Q: The target is bacterial D-threitol dehydrogenase: MKPFSELLSLAGRTAVVTGGASGIGLAIAQRLAGQGAVVCLVDRNEKVAEIAVGLGSQHCGVHTDVTDEAAIATACSTILSQLGHVDILVNNAGIALIASAAELETSAWDLTMAINLRAPFLFARALGPAMCKKGFGRIVNIASQAALVALDKHAAYGASKAGILGLTKVLAFEWGPSGVTVNAISPTVVETELGKQVWSGPVGDAFRAQVPTGRFAQPDEIACAVAYLVSNAAAMVNGENLVVDGGYTIR

The starting nanobody is: QVQLVESGGGLVQAGGSLRLSCAASESILDFIAMGWFRQAPGPEREFVATILWYGGFTYYRNSVKGRFTISRDNAKNTVYLQMNNMKPEDTAVYYCAAGDDDYVALLGYYDYWGQGTQVTVSS

The two are predicted to dock like this:
């Protein structure tokens, strides 16, 4: 019986984290690197390569507009050239464009779908076949509590995150025979530096009161869930939506 | 630290035009979104307009659509708000804002704010 710490180790693995230059994505990248993975950050932020090297000289970053299909294809080609292979894909890049459904512009809807739903599909399509051929892969799609419950003025966001759950199941079904697992994580509000400012005061207090744990998640609490799902310990977790919300959605 | 400096405010006659500028101390391409907010006498700032990094997508408060235009000049690190056919209810302090958090682009949760510029529309 292997030690659990050995099953959780990512030594010898390579990982791609989209939206990896800040917030939850950076916390994920840091955790995976801390478990021994070499990470490549994909981000719109032009400083993404500098941020990645800040995690260690073995890590890399690729500046990418994920709304551009050709840019995604180029980014994936660059990553494979630099890393040799990709074992882990974390689709974390996302955007929330908030408006009442009656007033939400089609362009905001289309942009939300392109970033939150189509880009994860395009990355998976670009990287997943090689994982299947090799017989190992781990894909984790960052969804949201908005995939499961209604949030006011989140029509495009909620639809895109619910769509991620559907994409997750189909890829898990198709690629599971080849040793590739595909899962989603649905967090609640996460305490980033900006989120602390946003959710201070009575509105934030009221929201925290609805969460059974009485608080929002820390970025590393989401990152730990990712680290488990991409490990050897999670080989039978496939097509799942792991809700990391302190119980918010079951109340 | 990122600094945003607004300019171009002042007094304008109803029906007139003003152009606000917001100069950033860093490349405006570093931000997911830049926008304009305003505060009339009262406790809350209200959203006016946003321009997104992605394709220069723009979004406006309904009451200003067709009258106001947000734009950017990447070479000058400047975002503009062209305000036409101005009305007395447009009187406010106008604030430039910039954000680099992908989740909160239109929620009004911006990381950086300017000091504001007064716009007054006389009847």
């Amino acid at each position: 019986m292997k030690p659990f710490s050995e099953l959780l180790s990512l030594a010898g693995r390579t990982a791609v984290v989209t939206g990896g230059a800040s917030g939850i994505g950076l916390a994920i990248a840091q955790r995976l690197a801390g478990q021994g993975a070499v990470v490549c950050l994909v981000d719109r932020n032009e400083k993404v390569a500098e941020i990645a090297v800040g995690l260690g000289s073995q890590h890399c970053g690729v500046h990418t507009d994920v709304t551009d299909e050709a840019a995604i294809a180029t980014a994936c080609s660059t990553i494979l050239s630099q890393l040799g292979h990709v074992d882990i894909l974390v689709n974390n890049a996302g955007i929330a464009l908030i408006a009442s459904a009656a007033e939400l512009e089609t362009s905001a809807w289309d942009l939300t779908m392109a970033i939150n739903l189509r880009a994860p599909f395009l990355f998976a399509r670009a990287l997943g076949p090689a994982m299947c051929k090799k017989g190992f892969g781990r894909i984790v799609n960052i969804a949201s509590q908005a995939a499961l419950v209604a949030l006011d003025k989140h029509a495009a966001y909620g639809a895109s995150k619910a769509g991620i759950l559907g994409l997750t199941k189909v890829l898990a079904f198709e690629w599971g025979p080849s040793g590739v697992t595909v899962n989603a994580i649905s967090p609640t509000v996460v305490e980033t530096e900006l989120g602390k400012q946003v959710w201070s005061g009575p509105v934030g207090d009221a929201f925290r009161a609805q969460v059974p744990t009485g608080r929002f998640a820390q970025p590393d609490e989401i990152a730990c869930a990712v680290a488990y799902l991409v490990s050897n310990a999670a080989a039978m977790v496939n097509g799942e939506n792991l809700v990391v919300d302190g119980g918010y959605t079951i109340r | 630290q990122v600094q945003l400096v607004e300019s171009g405010g002042g007094l304008v006659q109803a029906g007139g035009s003003l152009r606000l500028s917001c100069a950033a101390s860093e490349s405006i391409l570093d931000f997911i979104a830049m926008g304009w907010f305003r505060q009339a006498p009262g406790p809350e700032r209200e959203f006016v307009a946003t321009i997104l990094w992605y394709g220069g997508f723009t979004y406006y408060r309904n009451s200003v659509k067709g009258r106001f235009t947000i734009s950017r000049d990447n070479a000058k690190n400047t975002v503009y708000l062209q305000m036409n056919n101005m009305k007395p209810e447009d009187t406010a302090v106008y604030y430039c804002a910039a954000g680099d958090d992908d989740y909160v682009a239109l929620l009004g949760y911006y990381d950086y704010w300017g000091q504001g510029t007064q716009v007054t529309v006389s009847s």

A: All structures and binding effects discussed here are model predictions, not experimental findings.

Q: What does D30T/I32L/D102E do? Binder D30 hydrogen-bonds to target R44 and pairs with K47, but lies near like-charged E46. Binder I32 touches target R44 and I95, and binder D102 sits near target D43.

A: The calculation shows no clear preference, so the parent sequence stays. Binder T30 rests against target E46 and K47, L32 keeps the old contacts, and E102 bonds backbone to backbone with target A96. Reduced repulsion may offset the lost salt bridge.

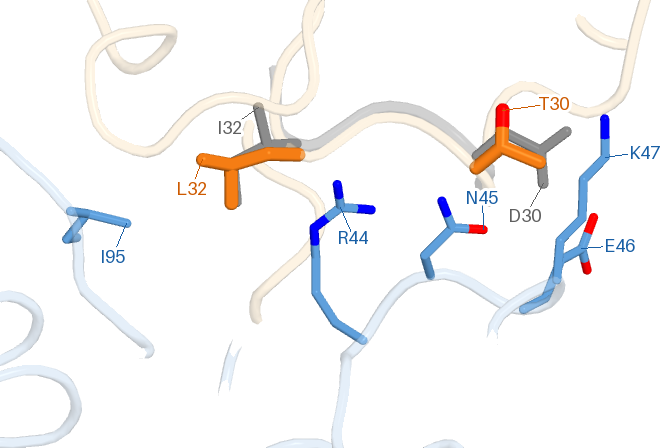
D30T/I32L, with old side chains gray, new ones orange, and target R44, E46, K47 and I95 blue. Each close-up shows one of several predicted models, with close polar atoms joined by dashes; the text counts only contacts that most of the models share.

Q: And I32L/A105N? Binder A105 only grazes target I98.

A: Again there is little difference, and neither substitution is kept. N105 sits more closely against I98, but binder E26 loses its salt bridge to target K47.

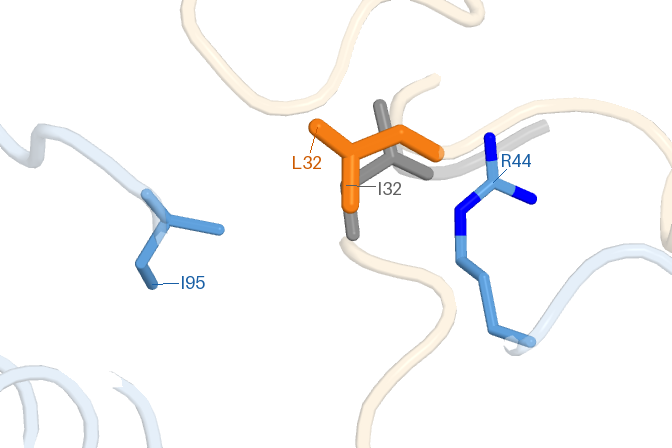
I32L beside target R44 and I95.

Q: What about F31S/Y103D? Binder F31 brushes target R44, and binder Y103 rests on target A96.

A: This design is disfavored. D103 hardly reaches A96, and the salt bridges to target K47 disappear. Losing either aromatic ring could be responsible.

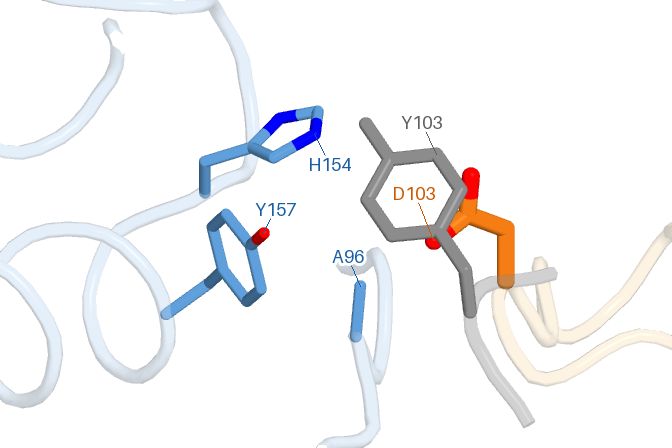
Y103D with target A96, H154 and Y157.

Q: How does D30Q/Y54N/F57Y/V104E fare? Binder Y54 nestles among target R44, D65, T67, I95, L111 and I115. Binder F57 touches target S107 and L111, while V104 has no stable partner.

A: The calculation strongly disfavors it and finds no reliable binding arrangement. Removing the well-surrounded tyrosine is a plausible cause, though the other substitutions may contribute.

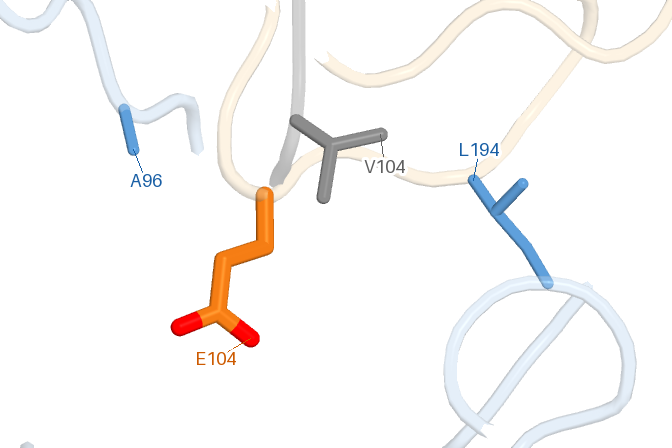
V104E overlaid on the parent's pose, near target A96 and L194.

Q: What happens with Y54V/D101S/D102N/L107Q? Binder D101 and L107 contact target L194 and I98, respectively.

A: It too is strongly disfavored, and the nanobody cannot be placed with confidence. Both designs lacking Y54 suggest that a small side chain cannot fill its site, but neither isolates that change.

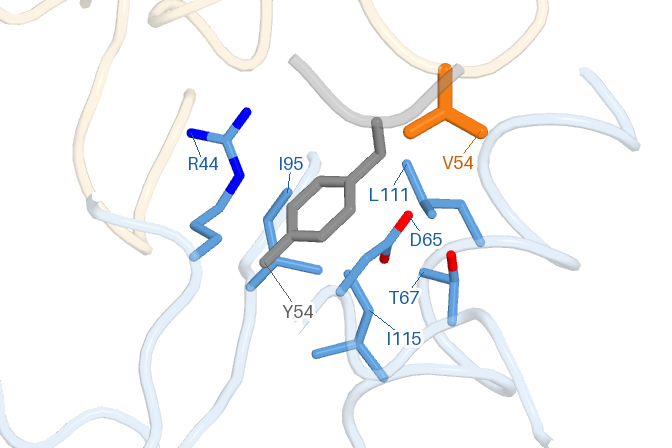
Y54V among target R44, D65, T67, I95, L111 and I115.

Q: And I32L/L106Q, where binder L106 lightly touches target I98?

A: It comes out about level, leaving the parent sequence unchanged. Q106 remains peripheral. Binder D100 gains a salt bridge to target R44, perhaps balanced by contacts lost elsewhere.

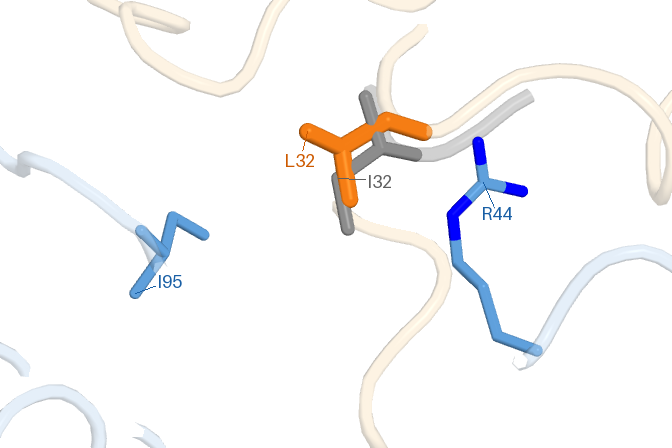
I32L next to target R44 and I95.

Q: What of L29G/I32D/D100E/Y109E? Binder L29 skims target R44 and E46, D100 skims target S22 and R44, and Y109 lies against target V198.

A: This combination is strongly disfavored, with no dependable pose to inspect. Placing carboxylates where I32 and Y109 meet nonpolar surface may be costly, since charged groups resist losing their water.

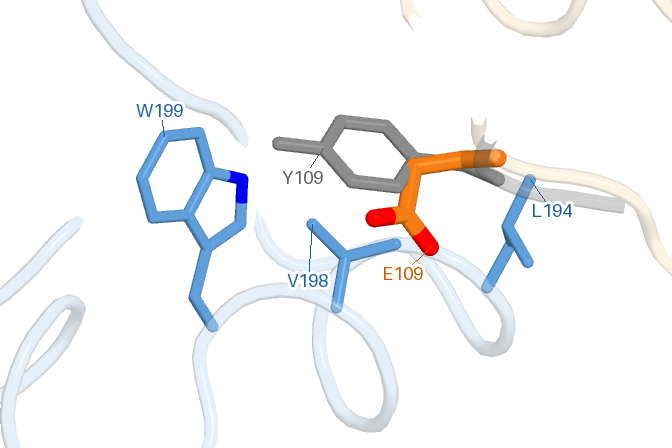
Y109E overlaid on the parent's pose, near target L194, V198 and W199.

Q: How about L29I/Y103Q/V104M? Of these binder residues, only Y103 has a firm contact, with target A96.

A: The calculation disfavors it. I29 reaches target E46, and M104 meets target L194, G195 and V198, but Q103 leaves A96 and the salt bridges to target K47 break. The added packing apparently cannot make up for these losses.

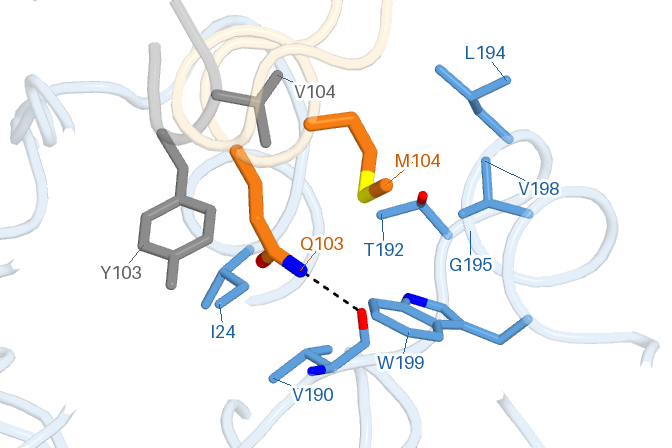
Y103Q/V104M with target I24, T192, L194, G195 and V198.

Q: What does L29G/W53D/D100N/A105N do? Binder W53 lies against target R44, H63 and D65, while the other three make glancing contacts.

A: It is favored by the calculation and becomes the parent sequence. D53 forms a salt bridge with target R44, and the G29 backbone hydrogen-bonds to the same arginine. N105 settles against target I98, while N100 only brushes target L194. Charge pairing and a more flexible CDR1 loop may both help, though no substitution can be credited alone.

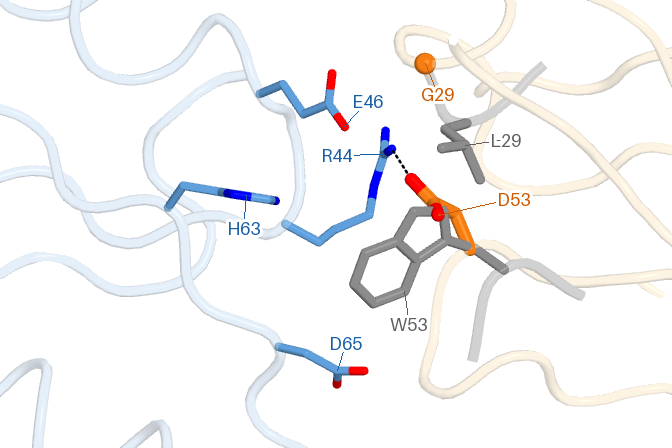
L29G/W53D with target R44, E46, H63 and D65.

Q: And S27D/F57L/Y103A? Binder F57 now covers target S107, A108 and L111, while binder S27 and Y103 just reach target K47 and A96, respectively.

A: That design is disfavored. L57 scarcely touches the helix, D27 has no lasting contact, and A103 stays marginal. Leucine may be a poor replacement for the broad ring, although every design replacing Y103 has also lost ground.

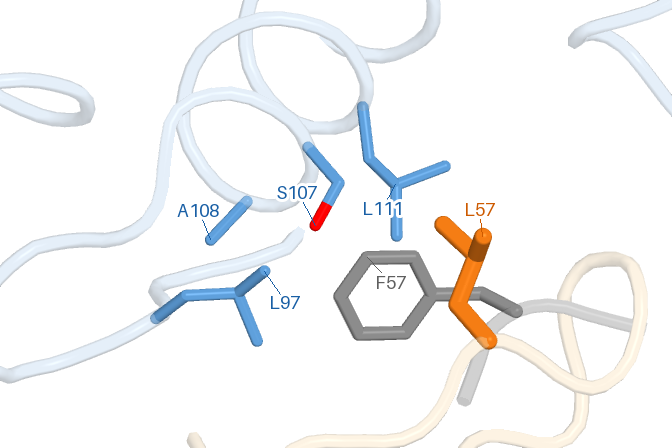
F57L with target L97, S107, A108 and L111.

Q: What about D30T/G55R/L107V? Binder D30 bonds with target R44, N45 and K47, the G55 backbone bonds to target D65, and L107 grazes target I98.

A: The calculation strongly favors it, and all three substitutions are carried forward. T30 makes a backbone hydrogen bond to target N45 and leans on K47, while binder S27 and G29 gain hydrogen bonds to target E46. R55 only skims target D65 and T67, and V107 has no stable contact. A better-seated CDR1 may explain the gain, yet D30T brought none in its earlier combination, so context seems to matter.

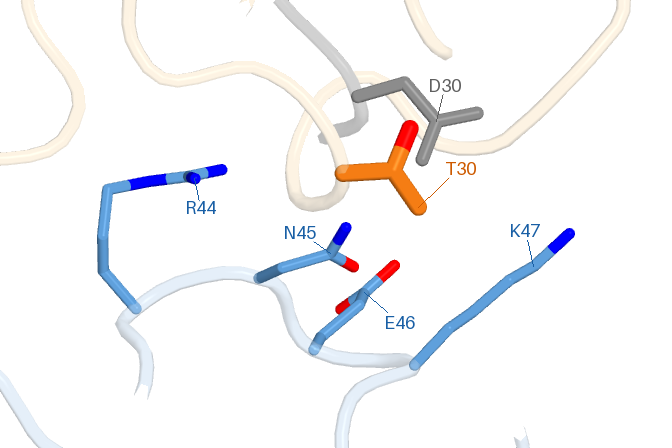
D30T beside target R44, N45, E46 and K47.

Q: How does S27W/R55K/N105L/L106K compare? Binder S27 bonds to target E46. Binder N105 touches target L97 and I98 and bonds to the I98 backbone, and L106 also touches I98.

A: It is strongly disfavored. The nanobody shifts, and although W27 and K55 find contacts, L105 and K106 hardly reach I98 and CDR1 loses backbone bonds. Leucine cannot supply asparagine's side-chain hydrogen bond, which may be part of the cost.

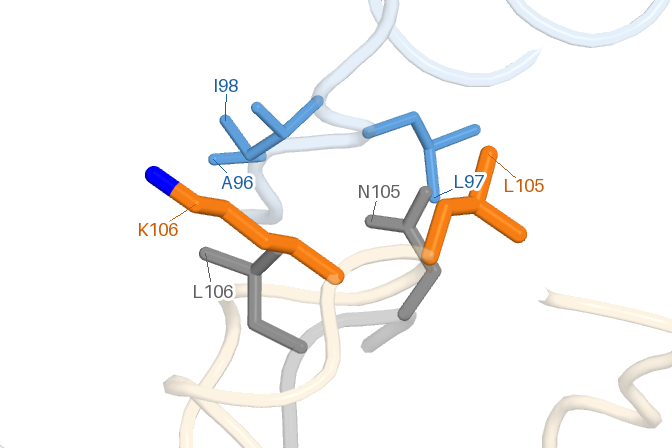
N105L/L106K with target A96, L97 and I98.

Q: And F31Y/N105Y? Binder F31 now bonds to target R44 through its backbone.

A: This pair is also strongly disfavored. Y31 merely brushes R44, Y105 touches target I98 without the hydrogen bond, and CDR1 loses backbone bonds to target N45 and E46. Extra bulk seems a poor trade for these polar contacts.

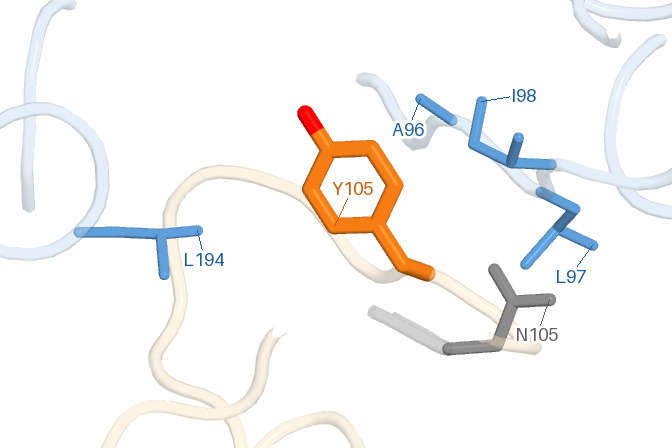
N105Y with target A96, L97, I98 and L194.

Q: What happens with S27N/L106V, at the binder positions contacting target E46 and I98?

A: The calculation is essentially indifferent, so the parent sequence stays. N27 still bonds to E46 and V106 still meets I98, suggesting that both positions tolerate similar chemistry.

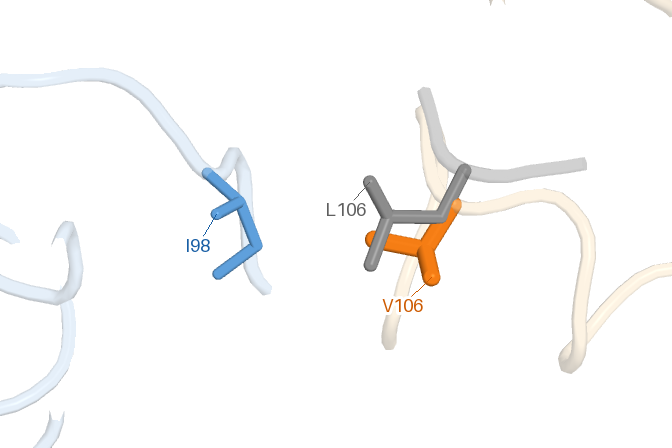
L106V beside target I98.

Q: What of R55F/Y109W? Binder R55 lies loosely by target D65 and T67, and Y109 rests on target V198.

A: The calculation strongly disfavors this design. The pose moves, F55 lies against target T64 and D65, W109 has no steady partner, and CDR1 loses hydrogen bonds. Phenylalanine may suit the acidic patch poorly, or tryptophan may be too large for its site.

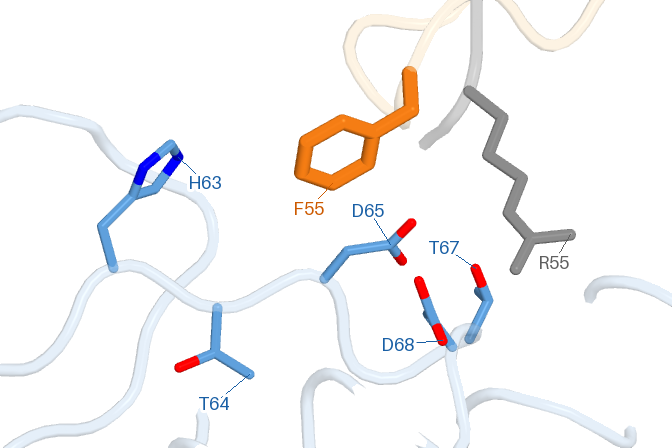
R55F with target H63, T64, D65, T67 and D68.

Q: And I32L/L106E? Binder I32 contacts target R44, and L106 contacts target I98.

A: It is favored and becomes the parent sequence. L32 reaches target I95 as well as R44, E106 keeps the I98 contact, and binder R55 gains a salt bridge to target D65. Earlier designs containing I32L were neutral, so the gain may reflect E106 or the changed surroundings. The contacts do not settle which.

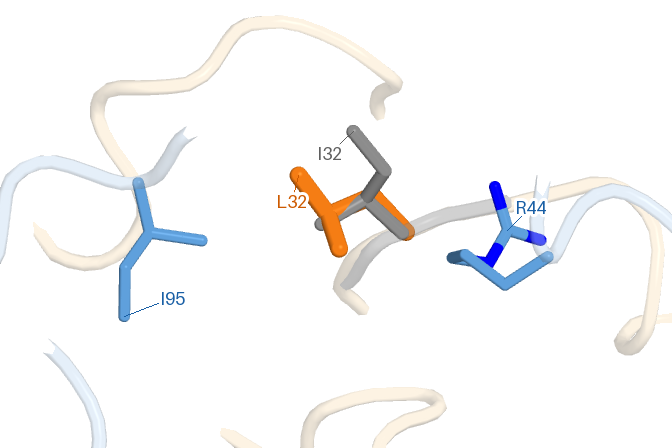
I32L with target R44 and I95.

Q: Which design is best overall?

A: That one, which is strongly favored over the start and has a confidently predicted interface. It carries L29G/D30T/I32L/W53D/G55R/D100N/A105N/L106E/L107V.

Its sequence is: QVQLVESGGGLVQAGGSLRLSCAASESIGTFLAMGWFRQAPGPEREFVATILDYRGFTYYRNSVKGRFTISRDNAKNTVYLQMNNMKPEDTAVYYCAAGNDDYVNEVGYYDYWGQGTQVTVSS

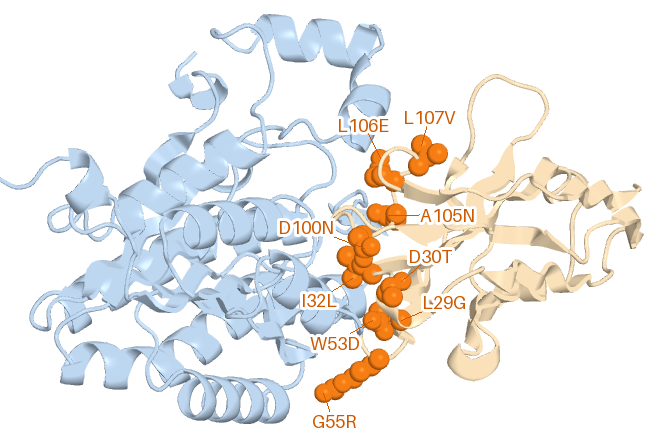
The final complex, with the target pale blue, the binder pale orange, and side chains that differ from the start as orange spheres.

Q: What does this target want from a binder?

A: The predictions favor a CDR1 that hydrogen-bonds along target R44 to E46, with small G29 and T30, a polar serine or asparagine at 27, and nonpolar F31 and L32. In CDR2 they favor complementary charges, with binder D53 facing target R44 and binder R55 facing target D65 and D68. Beside these, the binder's aromatic Y54, F57 and Y59 cover the target helix from S107 to I115 and nearby loops.

In CDR3, binder D102 and V104 pair with the backbone of target A96, and the N105 amide bonds to that of target I98. The binder's tyrosines at 103 and 109 hydrogen-bond to target H154 and W199, respectively, while position 106 accepts varied side chains.

The predictions argue against shrinking binder Y54, F57 or Y103, placing acids at 32 or 109, or putting bulky hydrophobic residues at 55 or 105. Because every design combines substitutions, each of these preferences remains an inference.